Nanobody changes against the DUF309 domain-containing protein from Marinimicrobia bacterium

The surface that the nanobody covers on this target is built from helices and is mixed in character. Greasy and aromatic side chains form much of it, with two glutamates on one side, two lysines on another, and a few polar residues between them.

Target sequence: MTKEEKLFNKGIIAFNNRQFYDAHEFWEDLWLNYKLEDAKFVQGLIQLAVSYFHFFNKNLNGARSMMKKCLTKFEPYQRVRGVDVISLKTQIIRVQNYFNEIEDTSIIEDSYIIILKVIHE

In target numbering, the apolar part includes Tyr21, Trp31, Leu32, Ile46, Val50, Phe53 and Met66. The acidic pair is Glu25 and Glu28, the basic pair is Lys69 and Lys73, and His24, Asn33, Gln43 and Gln47 add polar groups.

The binder is a single-domain antibody (VHH) that reads the target through its three variable loops, CDR1, CDR2 and CDR3. Its residues are numbered sequentially along the chain shown, not by an antibody scheme.

Starting binder sequence: QVQLQESGGGLVQPGGSLRLSCAASGSIAFYYLAGWYRQAPGKQREPVAISYRRRPDTYAEPVKGRFTISRDNAQNKVYLQMNSLKPEDTAVYYCWLPDLPLEDESWGQGTQVTVSS

Folding the sequences together gives this model.
């Protein structure tokens, strides 16, 4: 695995373990240090992680803002790096609607916390 | 949106020192850069010091060796230690967080630094 691929995968593992700060760091290192054809997709992943970090740190407005921003970054993609982006966008829309309906961050069902699936064919 | 508030400015004699502090209303740990800019009367705002995550900090040439930037991500603060101050350092100093990748740029309201006899 290349250093680039290792950074991407570390971000996925961290994100799926709800270590959102670490996920953002790995993906930001990727975004900053490599010339990426999919830079906007990686930027979207960074924003998605930061959205959840804001949520779990009682910053609902920050969570809403980042969730909206990340959705726009995924728009041009269907499948990238083994991620089904069409499905991801559907999940993000569901989470975005939830963040906009609630009044605070005190409780969240696990089904609103996205798990990123990486499948290589 | 992270809000920034500077403090620590004031009037100081040439050769003196000041420490500027920038308090953030939320986490700054996500920003790979944080910095201080300044604007002297009649001039455009210019970068003074930029703090990087995992890389050497950078400084404008007129302040190298005299100013030191630091940040405390746990307390959401950015500092500027200014030593050996000169009249040409007189300016309003602004704390800054970059726009990319979060698309969430922030500026403080500024703190006045005046270096005069």
């Amino acid at each position: 695995m290349t250093k680039e691929e290792k950074l991407f995968n570390k971000g996925i593992i961290a994100f799926n373990n709800r270590q959102f700060y670490d996920a953002h760091e790995f993906w930001e290192d990727l975004w900053l240090n490599y010339k990426l054809e999919d830079a906007k997709f990686v930027q979207g992943l960074i924003q998605l992680a930061v959205s959840y970090f804001h949520f779990f740190n009682k910053n609902l407005n920050g969570a809403r803002s980042m969730m909206k921003k990340c959705l726009t970054k995924f728009e041009p993609y269907q499948r990238v790096r083994g991620v089904d982006v069409i499905s991801l966008k559907t999940q993000i829309i569901r989470v975005q609607n939830y963040f906009n309906e609630i009044e605070d961050t005190s409780i969240i069902e696990d089904s609103y916390i996205i798990i990123l699936k990486v499948i290589h064919e | 949106q992270v809000q920034l508030q500077e403090s620590g400015g004031g009037l100081v004699q040439p050769g003196g020192s000041l420490r500027l502090s920038c308090a953030a209303s939320g986490s700054i740990a996500f920003y790979y850069l944080a910095g201080w800019y300044r604007q002297a009367p009649g001039k455009q705002r210019e970068p003074v010091a930029i703090s990087y995550r995992r890389r050497p900090d950078t400084y404008a040439e007129p302040v190298k060796g005299r100013f030191t930037i630091s940040r405390d991500n746990a307390q959401n603060k950015v500092y500027l230690q200014m030593n050996s101050l000169k009249p040409e350092d007189t300016a309003v100093y602004y704390c800054w967080l970059p726009d990319l990748p979060l698309e969430d740029e922030s500026w403080g309201q500024g703190t006045q630094v005046t270096v005069s006899s």

Nothing described here has been made or tested in a laboratory; the structures are modelled and every effect on binding is a prediction. Each candidate is built from the parent sequence, meaning the best-ranked design so far, and replaces it only if it ranks higher.

1. Candidate 1 carries two changes in CDR1, p.Ala29Ile and p.Phe30Leu, and two in CDR3, p.Leu100Gly and p.Pro101Ala. It is far superior by the score and becomes the parent sequence. The starting binder has no reliable modelled placement, so its old contacts cannot be read. In the new model, binder Ile29 rests against target Tyr21, and Leu30 reaches Val50 and Phe53 while its backbone hydrogen-bonds to His24. The backbones of Gly100 and Ala101 bond to Gln43, and Ala101 also bonds to Gln47 and touches Trp31 and Ile46. The apolar side chains plausibly suit this greasy surface, but the four changes arrive together and none can be credited alone.

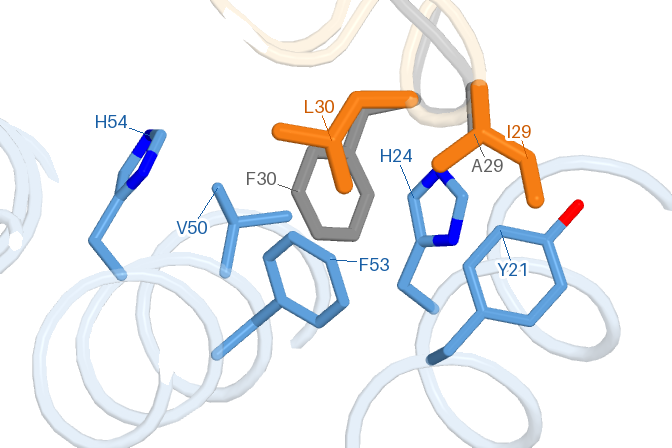
Close-up of p.Phe30Leu and p.Ala29Ile, with the old side chains in gray, the new ones in orange, and target residues Tyr21, His24, Val50, Phe53 and His54 in blue. Only one of the repeated predictions is pictured each time, with dashes for its possible hydrogen bonds; only those that persist from model to model count as bonds in the text.

2. Candidate 2 combines p.Leu30Ala in CDR1, p.Arg53His and p.Arg54Lys in CDR2, and p.Gly100Ala in CDR3. By the score it is far inferior, and the parent sequence stays. In the parent, Arg53 forms salt bridges with target Glu25 and Glu28, Arg54 forms one with Glu25, and Leu30 covers Val50 and Phe53. The candidate has no dependable pose, so its own contacts are unknown. A smaller residue 30 and a histidine that is mostly uncharged at neutral pH may both weaken the fit, though the set does not separate them.

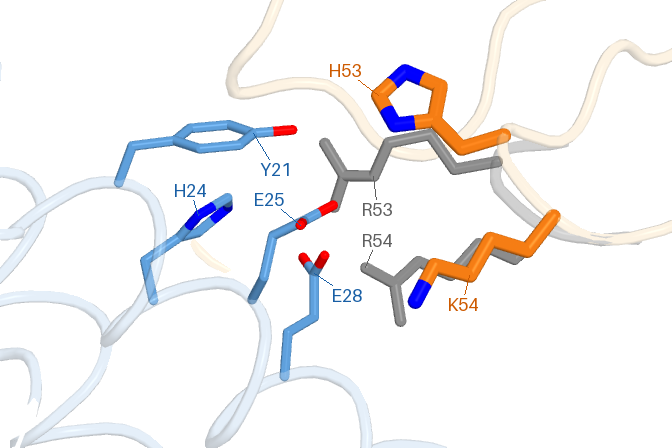
Close-up of p.Arg53His and p.Arg54Lys, the variant laid onto the earlier design's pose, with target residues Tyr21, His24, Glu25 and Glu28.

3. Next come p.Ile29Leu and p.Leu30Arg in CDR1, with p.Ala101Glu and p.Leu102Phe in CDR3. Candidate 3 is far inferior by the score, so the parent sequence is kept. There, Leu102 sits against target Val50 and Met66 and its backbone bonds to Lys69, while Ala101 fits beside Trp31 and Ile46. No trustworthy placement emerges for the candidate. Charged side chains at 30 and 101 probably sit poorly among apolar neighbors, but the effect belongs to the group of four.

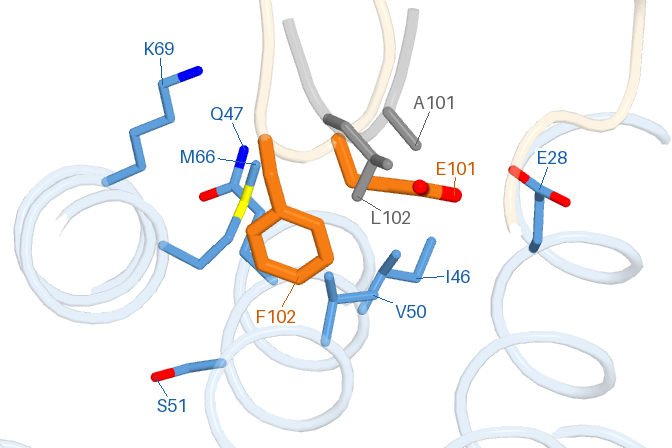
Close-up of p.Leu102Phe and p.Ala101Glu, the variant laid onto the earlier design's pose, with target residues Glu28, Ile46, Gln47, Val50, Ser51, Met66 and Lys69.

4. Candidate 4 pairs p.Arg54Val in CDR2 with p.Asp99Ser in CDR3. It is inferior by the score, a plain loss rather than a large one, and the parent sequence remains. Arg54's salt bridge with target Glu25 disappears, and Val54 finds no lasting contact. Asp99 lies close to Glu28, a like charge, and Ser99 removes that charge without gaining a stable contact. The backbone bond from Gly100 to Gln43 is also lost. Losing the attraction at 54 may outweigh any relief at 99, though the pair is not separated.

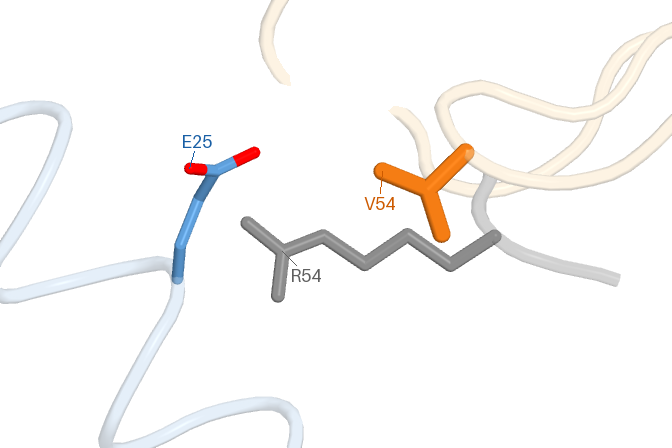
Close-up of p.Arg54Val, with target residue Glu25.

5. Candidate 5 has p.Tyr32Asp in CDR1, p.Arg53Glu and p.Arg54Leu in CDR2, and p.Ala101Thr in CDR3. The result is far inferior by the score, and the parent sequence stands. In that parent, Tyr32 rests on target Leu32 and the two arginines pair with the acidic patch. The candidate cannot be placed with confidence. Acidic residues at 32 and 53 would be expected to repel Glu25 and Glu28, but the share of each change is unknown.

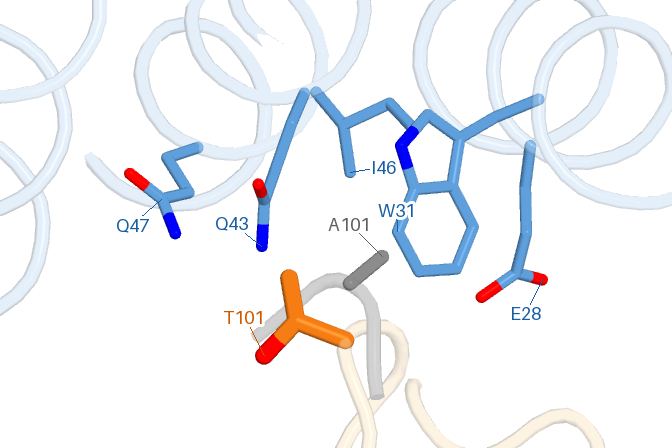
Close-up of p.Ala101Thr, the variant laid onto the earlier design's pose, with target residues Glu28, Trp31, Gln43, Ile46 and Gln47.

6. Candidate 6 makes one change in CDR2, p.Arg53Met. By the score it is far inferior, which leaves the parent sequence in place. Arg53's salt bridges with target Glu25 and Glu28 are gone, and Met53 only grazes Tyr21 and Glu25. Some contacts appear elsewhere: Ile29's backbone bonds to Tyr21, Tyr32 touches Glu28, and Arg54 lies against Glu25. These do not rescue the prediction, probably because methionine has no charge to offer two glutamates.

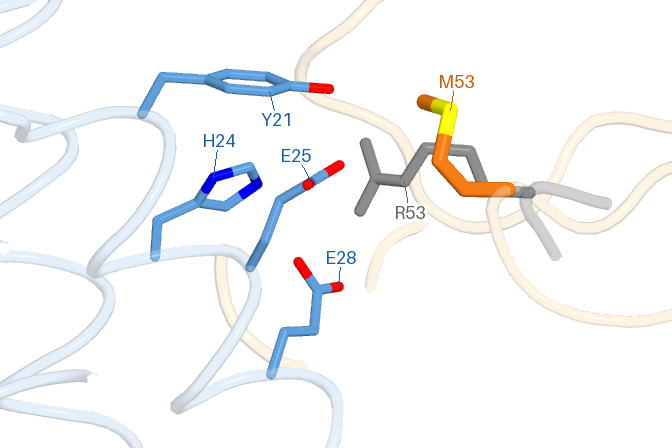
Close-up of p.Arg53Met, with target residues Tyr21, His24, Glu25 and Glu28.

7. The same CDR2 position takes a different side chain in candidate 7, p.Arg53Leu. It too is far inferior by the score, and the parent sequence is unchanged. Leu53 makes only a faint contact with target Glu25 in place of two salt bridges. As with methionine, the missing positive charge is the likely reason.

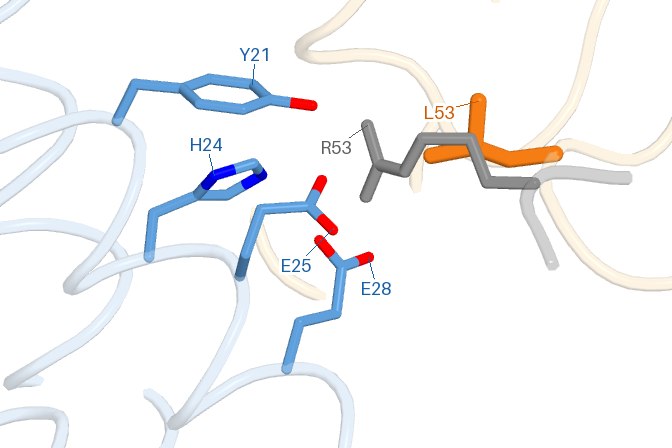
Close-up of p.Arg53Leu, with target residues Tyr21, His24, Glu25 and Glu28.

8. Candidate 8 joins p.Ile29Met in CDR1, p.Arg53Glu and p.Arg54Gln in CDR2, and p.Gly100Arg in CDR3. It ranks far inferior by the score, and the parent sequence carries on. The parent's contacts at these sites are Ile29 against target Tyr21, the arginines with the glutamates, and Gly100's backbone with Gln43. The model gives no settled pose to compare with them. Glu53 places a negative charge where the target is already negative, a probable but unisolated cause.

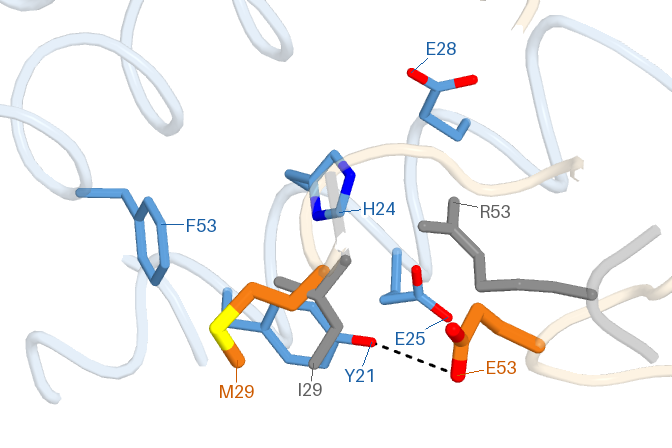
Close-up of p.Arg53Glu and p.Ile29Met, with target residues Tyr21, His24, Glu25, Glu28 and Phe53.

9. Candidate 9 carries a single CDR3 change, p.Asp104Glu. It is superior by the score and becomes the new parent sequence. Asp104 has no steady contact with the target, whereas Glu104 lies against Met66. Glutamate keeps the negative charge and is longer, so extra reach is the likely benefit.

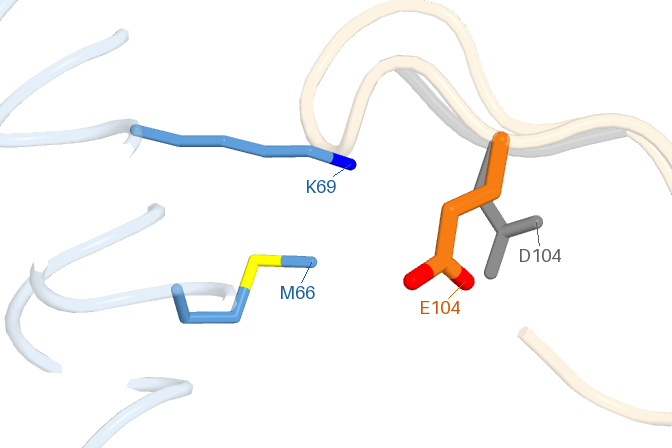
Close-up of p.Asp104Glu, with target residues Met66 and Lys69.

10. Three changes in CDR1, p.Ile29Leu, p.Leu30Thr and p.Tyr32Ile, join p.Asp99Tyr in CDR3. Candidate 10 is far inferior by the score and leaves the parent sequence as it is. The parent uses Ile29 on target Tyr21, Leu30 on Val50 and Phe53, and Tyr32 on Leu32. No convincing placement is found for the candidate. Threonine is smaller and more polar than leucine, which may suit the apolar patch less, but three other changes accompany it.

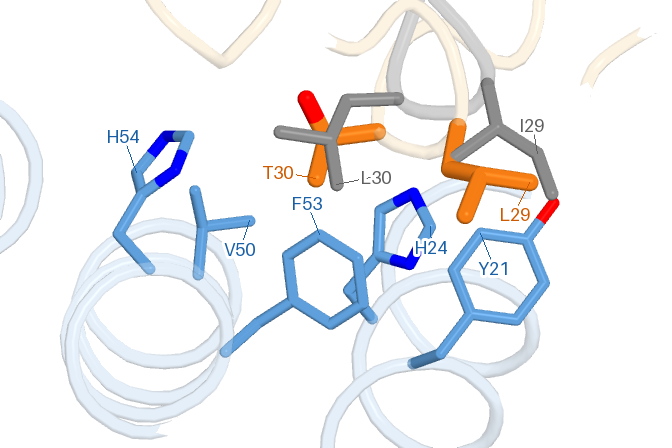
Close-up of p.Leu30Thr and p.Ile29Leu, with target residues Tyr21, His24, Val50, Phe53 and His54.

11. Candidate 11 takes p.Tyr32Ala in CDR1, p.Arg54Gly in CDR2, and p.Asp99Ser and p.Gly100Glu in CDR3. It is neither superior nor inferior by the score, roughly a tie, so the parent sequence is retained. Tyr32's contact with target Leu32 and Arg54's salt bridges with Glu25 and Glu28 vanish, and Arg53 loses its bridge to Glu28. In return, Glu100 rests against Trp31 while keeping the backbone bond to Gln43, and Ala101 touches Glu28. These gains may offset the losses, though the contacts cannot show how the balance is struck.

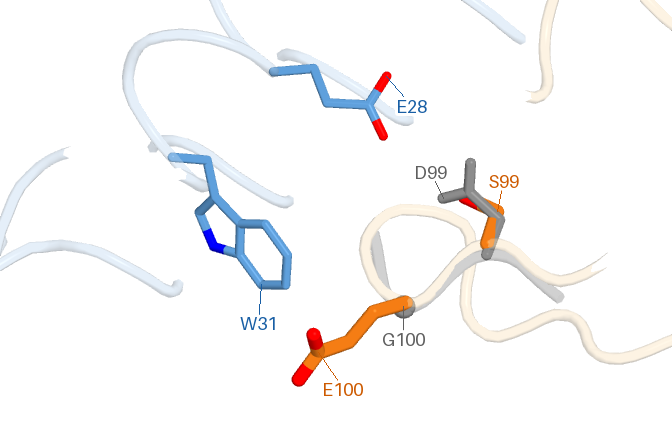
Close-up of p.Gly100Glu and p.Asp99Ser, with target residues Glu28 and Trp31.

12. Candidate 12 changes only CDR3, with p.Asp99Tyr, p.Gly100Gln, p.Leu102Tyr and p.Glu104Lys. The outcome is far inferior by the score, and the parent sequence holds. In it, Leu102 covers target Val50 and Met66, and Glu104 also touches Met66. The candidate's pose is too uncertain to interpret. Lys104 reverses a charge on a face that includes Lys69, a possible source of repulsion, but it is one change among four.

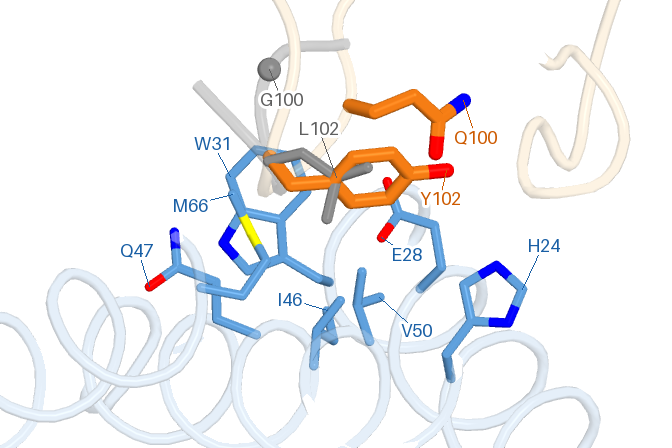
Close-up of p.Leu102Tyr and p.Gly100Gln, with target residues His24, Glu28, Trp31, Ile46, Gln47, Val50 and Met66.

13. Candidate 13 has p.Tyr32Met in CDR1 and p.Glu104Gln in CDR3. It is far inferior by the score, and the parent sequence persists. The contacts do not explain so large a loss: Met32 still touches target Leu32 and adds Glu28, Gln104 still lies against Met66, and Leu30 gains contact with His24. The changes do remove an aromatic ring and a negative charge, but neither can be singled out.

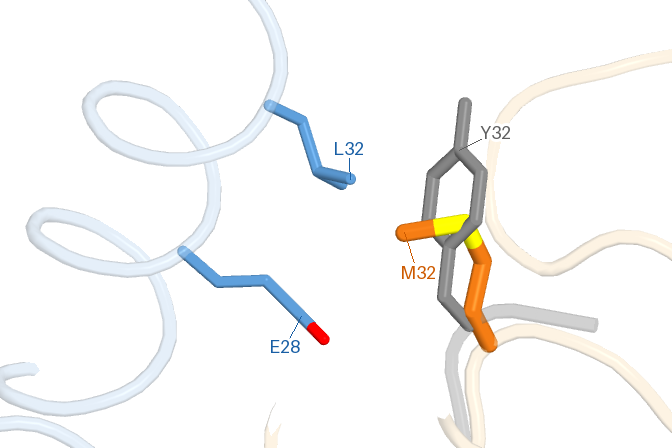
Close-up of p.Tyr32Met, with target residues Glu28 and Leu32.

14. In CDR3, candidate 14 makes the single change p.Ala101Val. It is inferior by the score, plainly but not drastically, and the parent sequence remains. Val101 keeps alanine's contacts with target Trp31 and Ile46 and its backbone bonds to Gln43 and Gln47, and also touches Gln43's side of the site. The contact list therefore offers no clear reason; valine's extra bulk may simply fit less well.

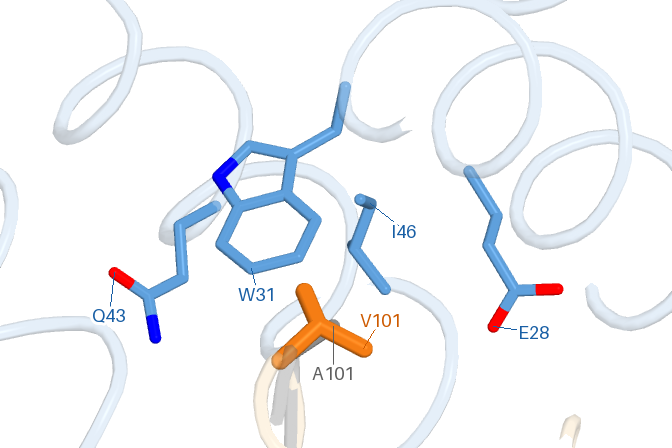
Close-up of p.Ala101Val, with target residues Glu28, Trp31, Gln43 and Ile46.

15. Candidate 15 tests p.Leu30Arg alone in CDR1. It is far inferior by the score, so the parent sequence is kept. The binder shifts on the target. Arg30 forms salt bridges with Glu25 and Glu28 and touches Leu32, while Leu30's contacts with Val50 and Phe53 disappear. Ile29 leaves Tyr21, Tyr32 leaves Leu32, and Arg53 no longer lies against Glu25. The new charge pairs probably cost more apolar contact than they repay.

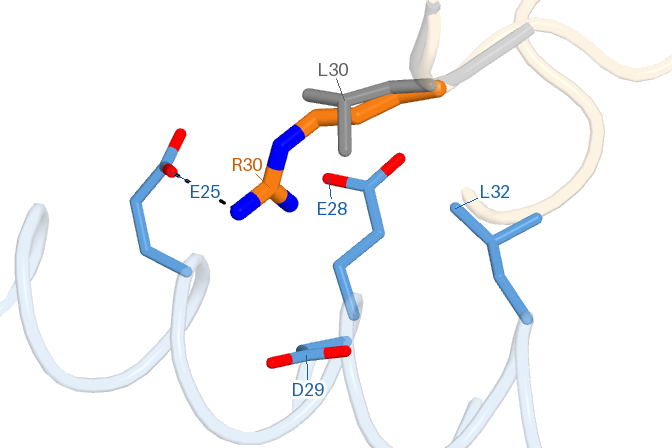
Close-up of p.Leu30Arg, the old binder laid onto the new pose, with target residues Glu25, Glu28, Asp29 and Leu32.

16. Candidate 16 combines p.Arg54His in CDR2 with p.Pro98Asn in CDR3. It is superior by the score and becomes the parent sequence. Arg54's salt bridges with target Glu25 and Glu28 give way to a hydrogen bond and close contact between binder His54 and Glu25. Residue 98 has no steady contact before or after, and Leu30's backbone bond to His24 is lost. The contacts alone do not account for the gain; histidine can still serve the acidic side as a polar partner, but the two changes are not separated.

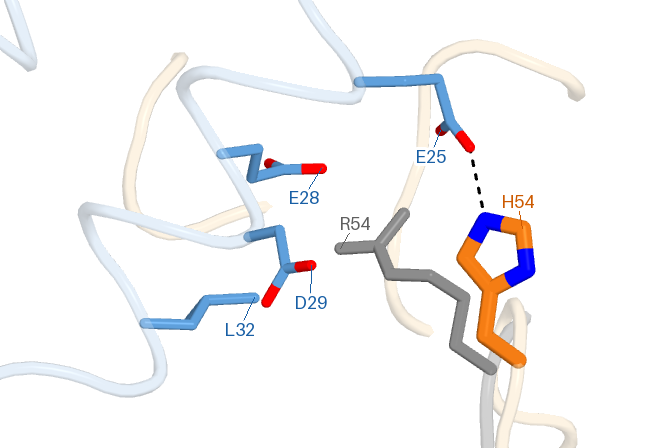
Close-up of p.Arg54His, with target residues Glu25, Glu28, Asp29 and Leu32.

17. Candidate 17 makes one CDR3 change, p.Glu104Leu. It is about equal by the score, and the parent sequence is not replaced. Leu104 still lies against target Met66. Leu30 gains Tyr21 and His24, and Leu102 gains Gln47, while Ser27 loses Phe53. Leucine suits Met66 by being apolar but gives up glutamate's charge, which may be why the prediction barely moves.

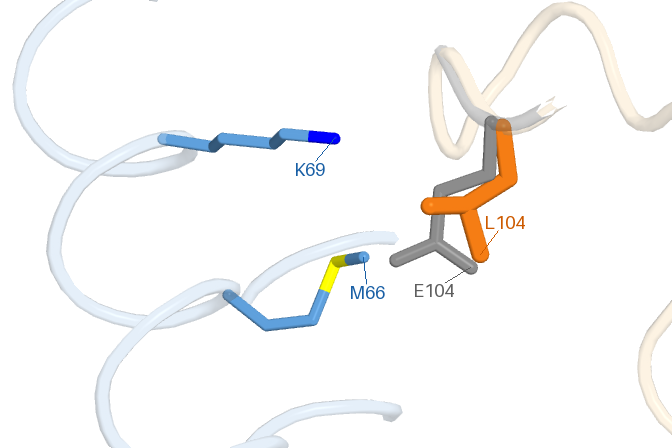
Close-up of p.Glu104Leu, with target residues Met66 and Lys69.

The best design overall is therefore candidate 16, which is far superior by the score to the starting binder and has a confidently modelled interface.

Final binder sequence: QVQLQESGGGLVQPGGSLRLSCAASGSIILYYLAGWYRQAPGKQREPVAISYRHRPDTYAEPVKGRFTISRDNAQNKVYLQMNSLKPEDTAVYYCWLNDGALEEESWGQGTQVTVSS

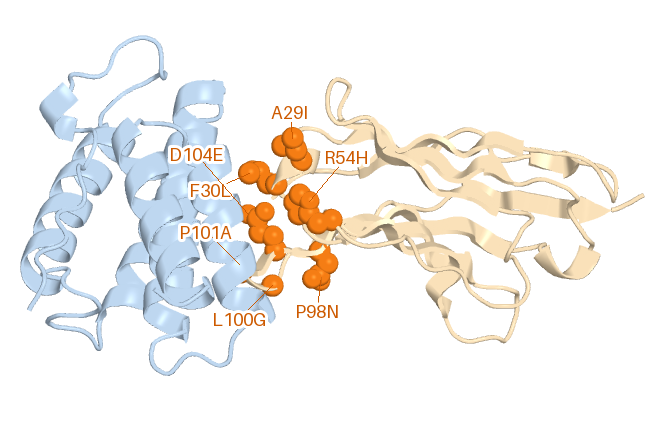
The whole final complex, with the target in pale blue, the binder in pale orange, and the side chains that differ from the start as orange spheres.

What this target wants from a binder, as far as the predictions favor anything, is a positive charge facing its glutamates and compact apolar side chains over its greasy center. The clearest case is Arg53, which pairs with target Glu25 and Glu28. Methionine and leucine each fail to replace it when tried alone, and histidine and glutamate appear only in far inferior groups.

Position 30 favors leucine, set against Val50 and Phe53. Arginine alone is far inferior there even though it finds the glutamates, so the place of a charge matters as well as its sign. Position 101 favors alanine, small enough to sit by Trp31 and Ile46; valine alone is inferior. Leu102, against Val50 and Met66, looks valuable, but phenylalanine and tyrosine are tried only in company. The same doubt covers Ile29 on Tyr21.

Other positions are looser. Residue 104 favors glutamate over aspartate, and leucine does about as well. Position 54 accepts histidine in the best design, and glycine in a group that ties, so its arginine is not essential. Tyr32 contacts Leu32, yet alanine appears there in that same tied group. Asp99 sits near Glu28 despite the like charge, and replacing it brings no demonstrated gain. Glu103, which forms a salt bridge with Lys73 and a hydrogen bond to Gln47, and Arg55, which bonds to Asn33, are never varied, so their importance is untested.

The predictions advise against removing the charge at 53, placing a charge at 30, or adding bulk at 101. Changes at several contact positions at once are also a poor bet: most such groups lose the modelled pose, and they leave the cause unclear.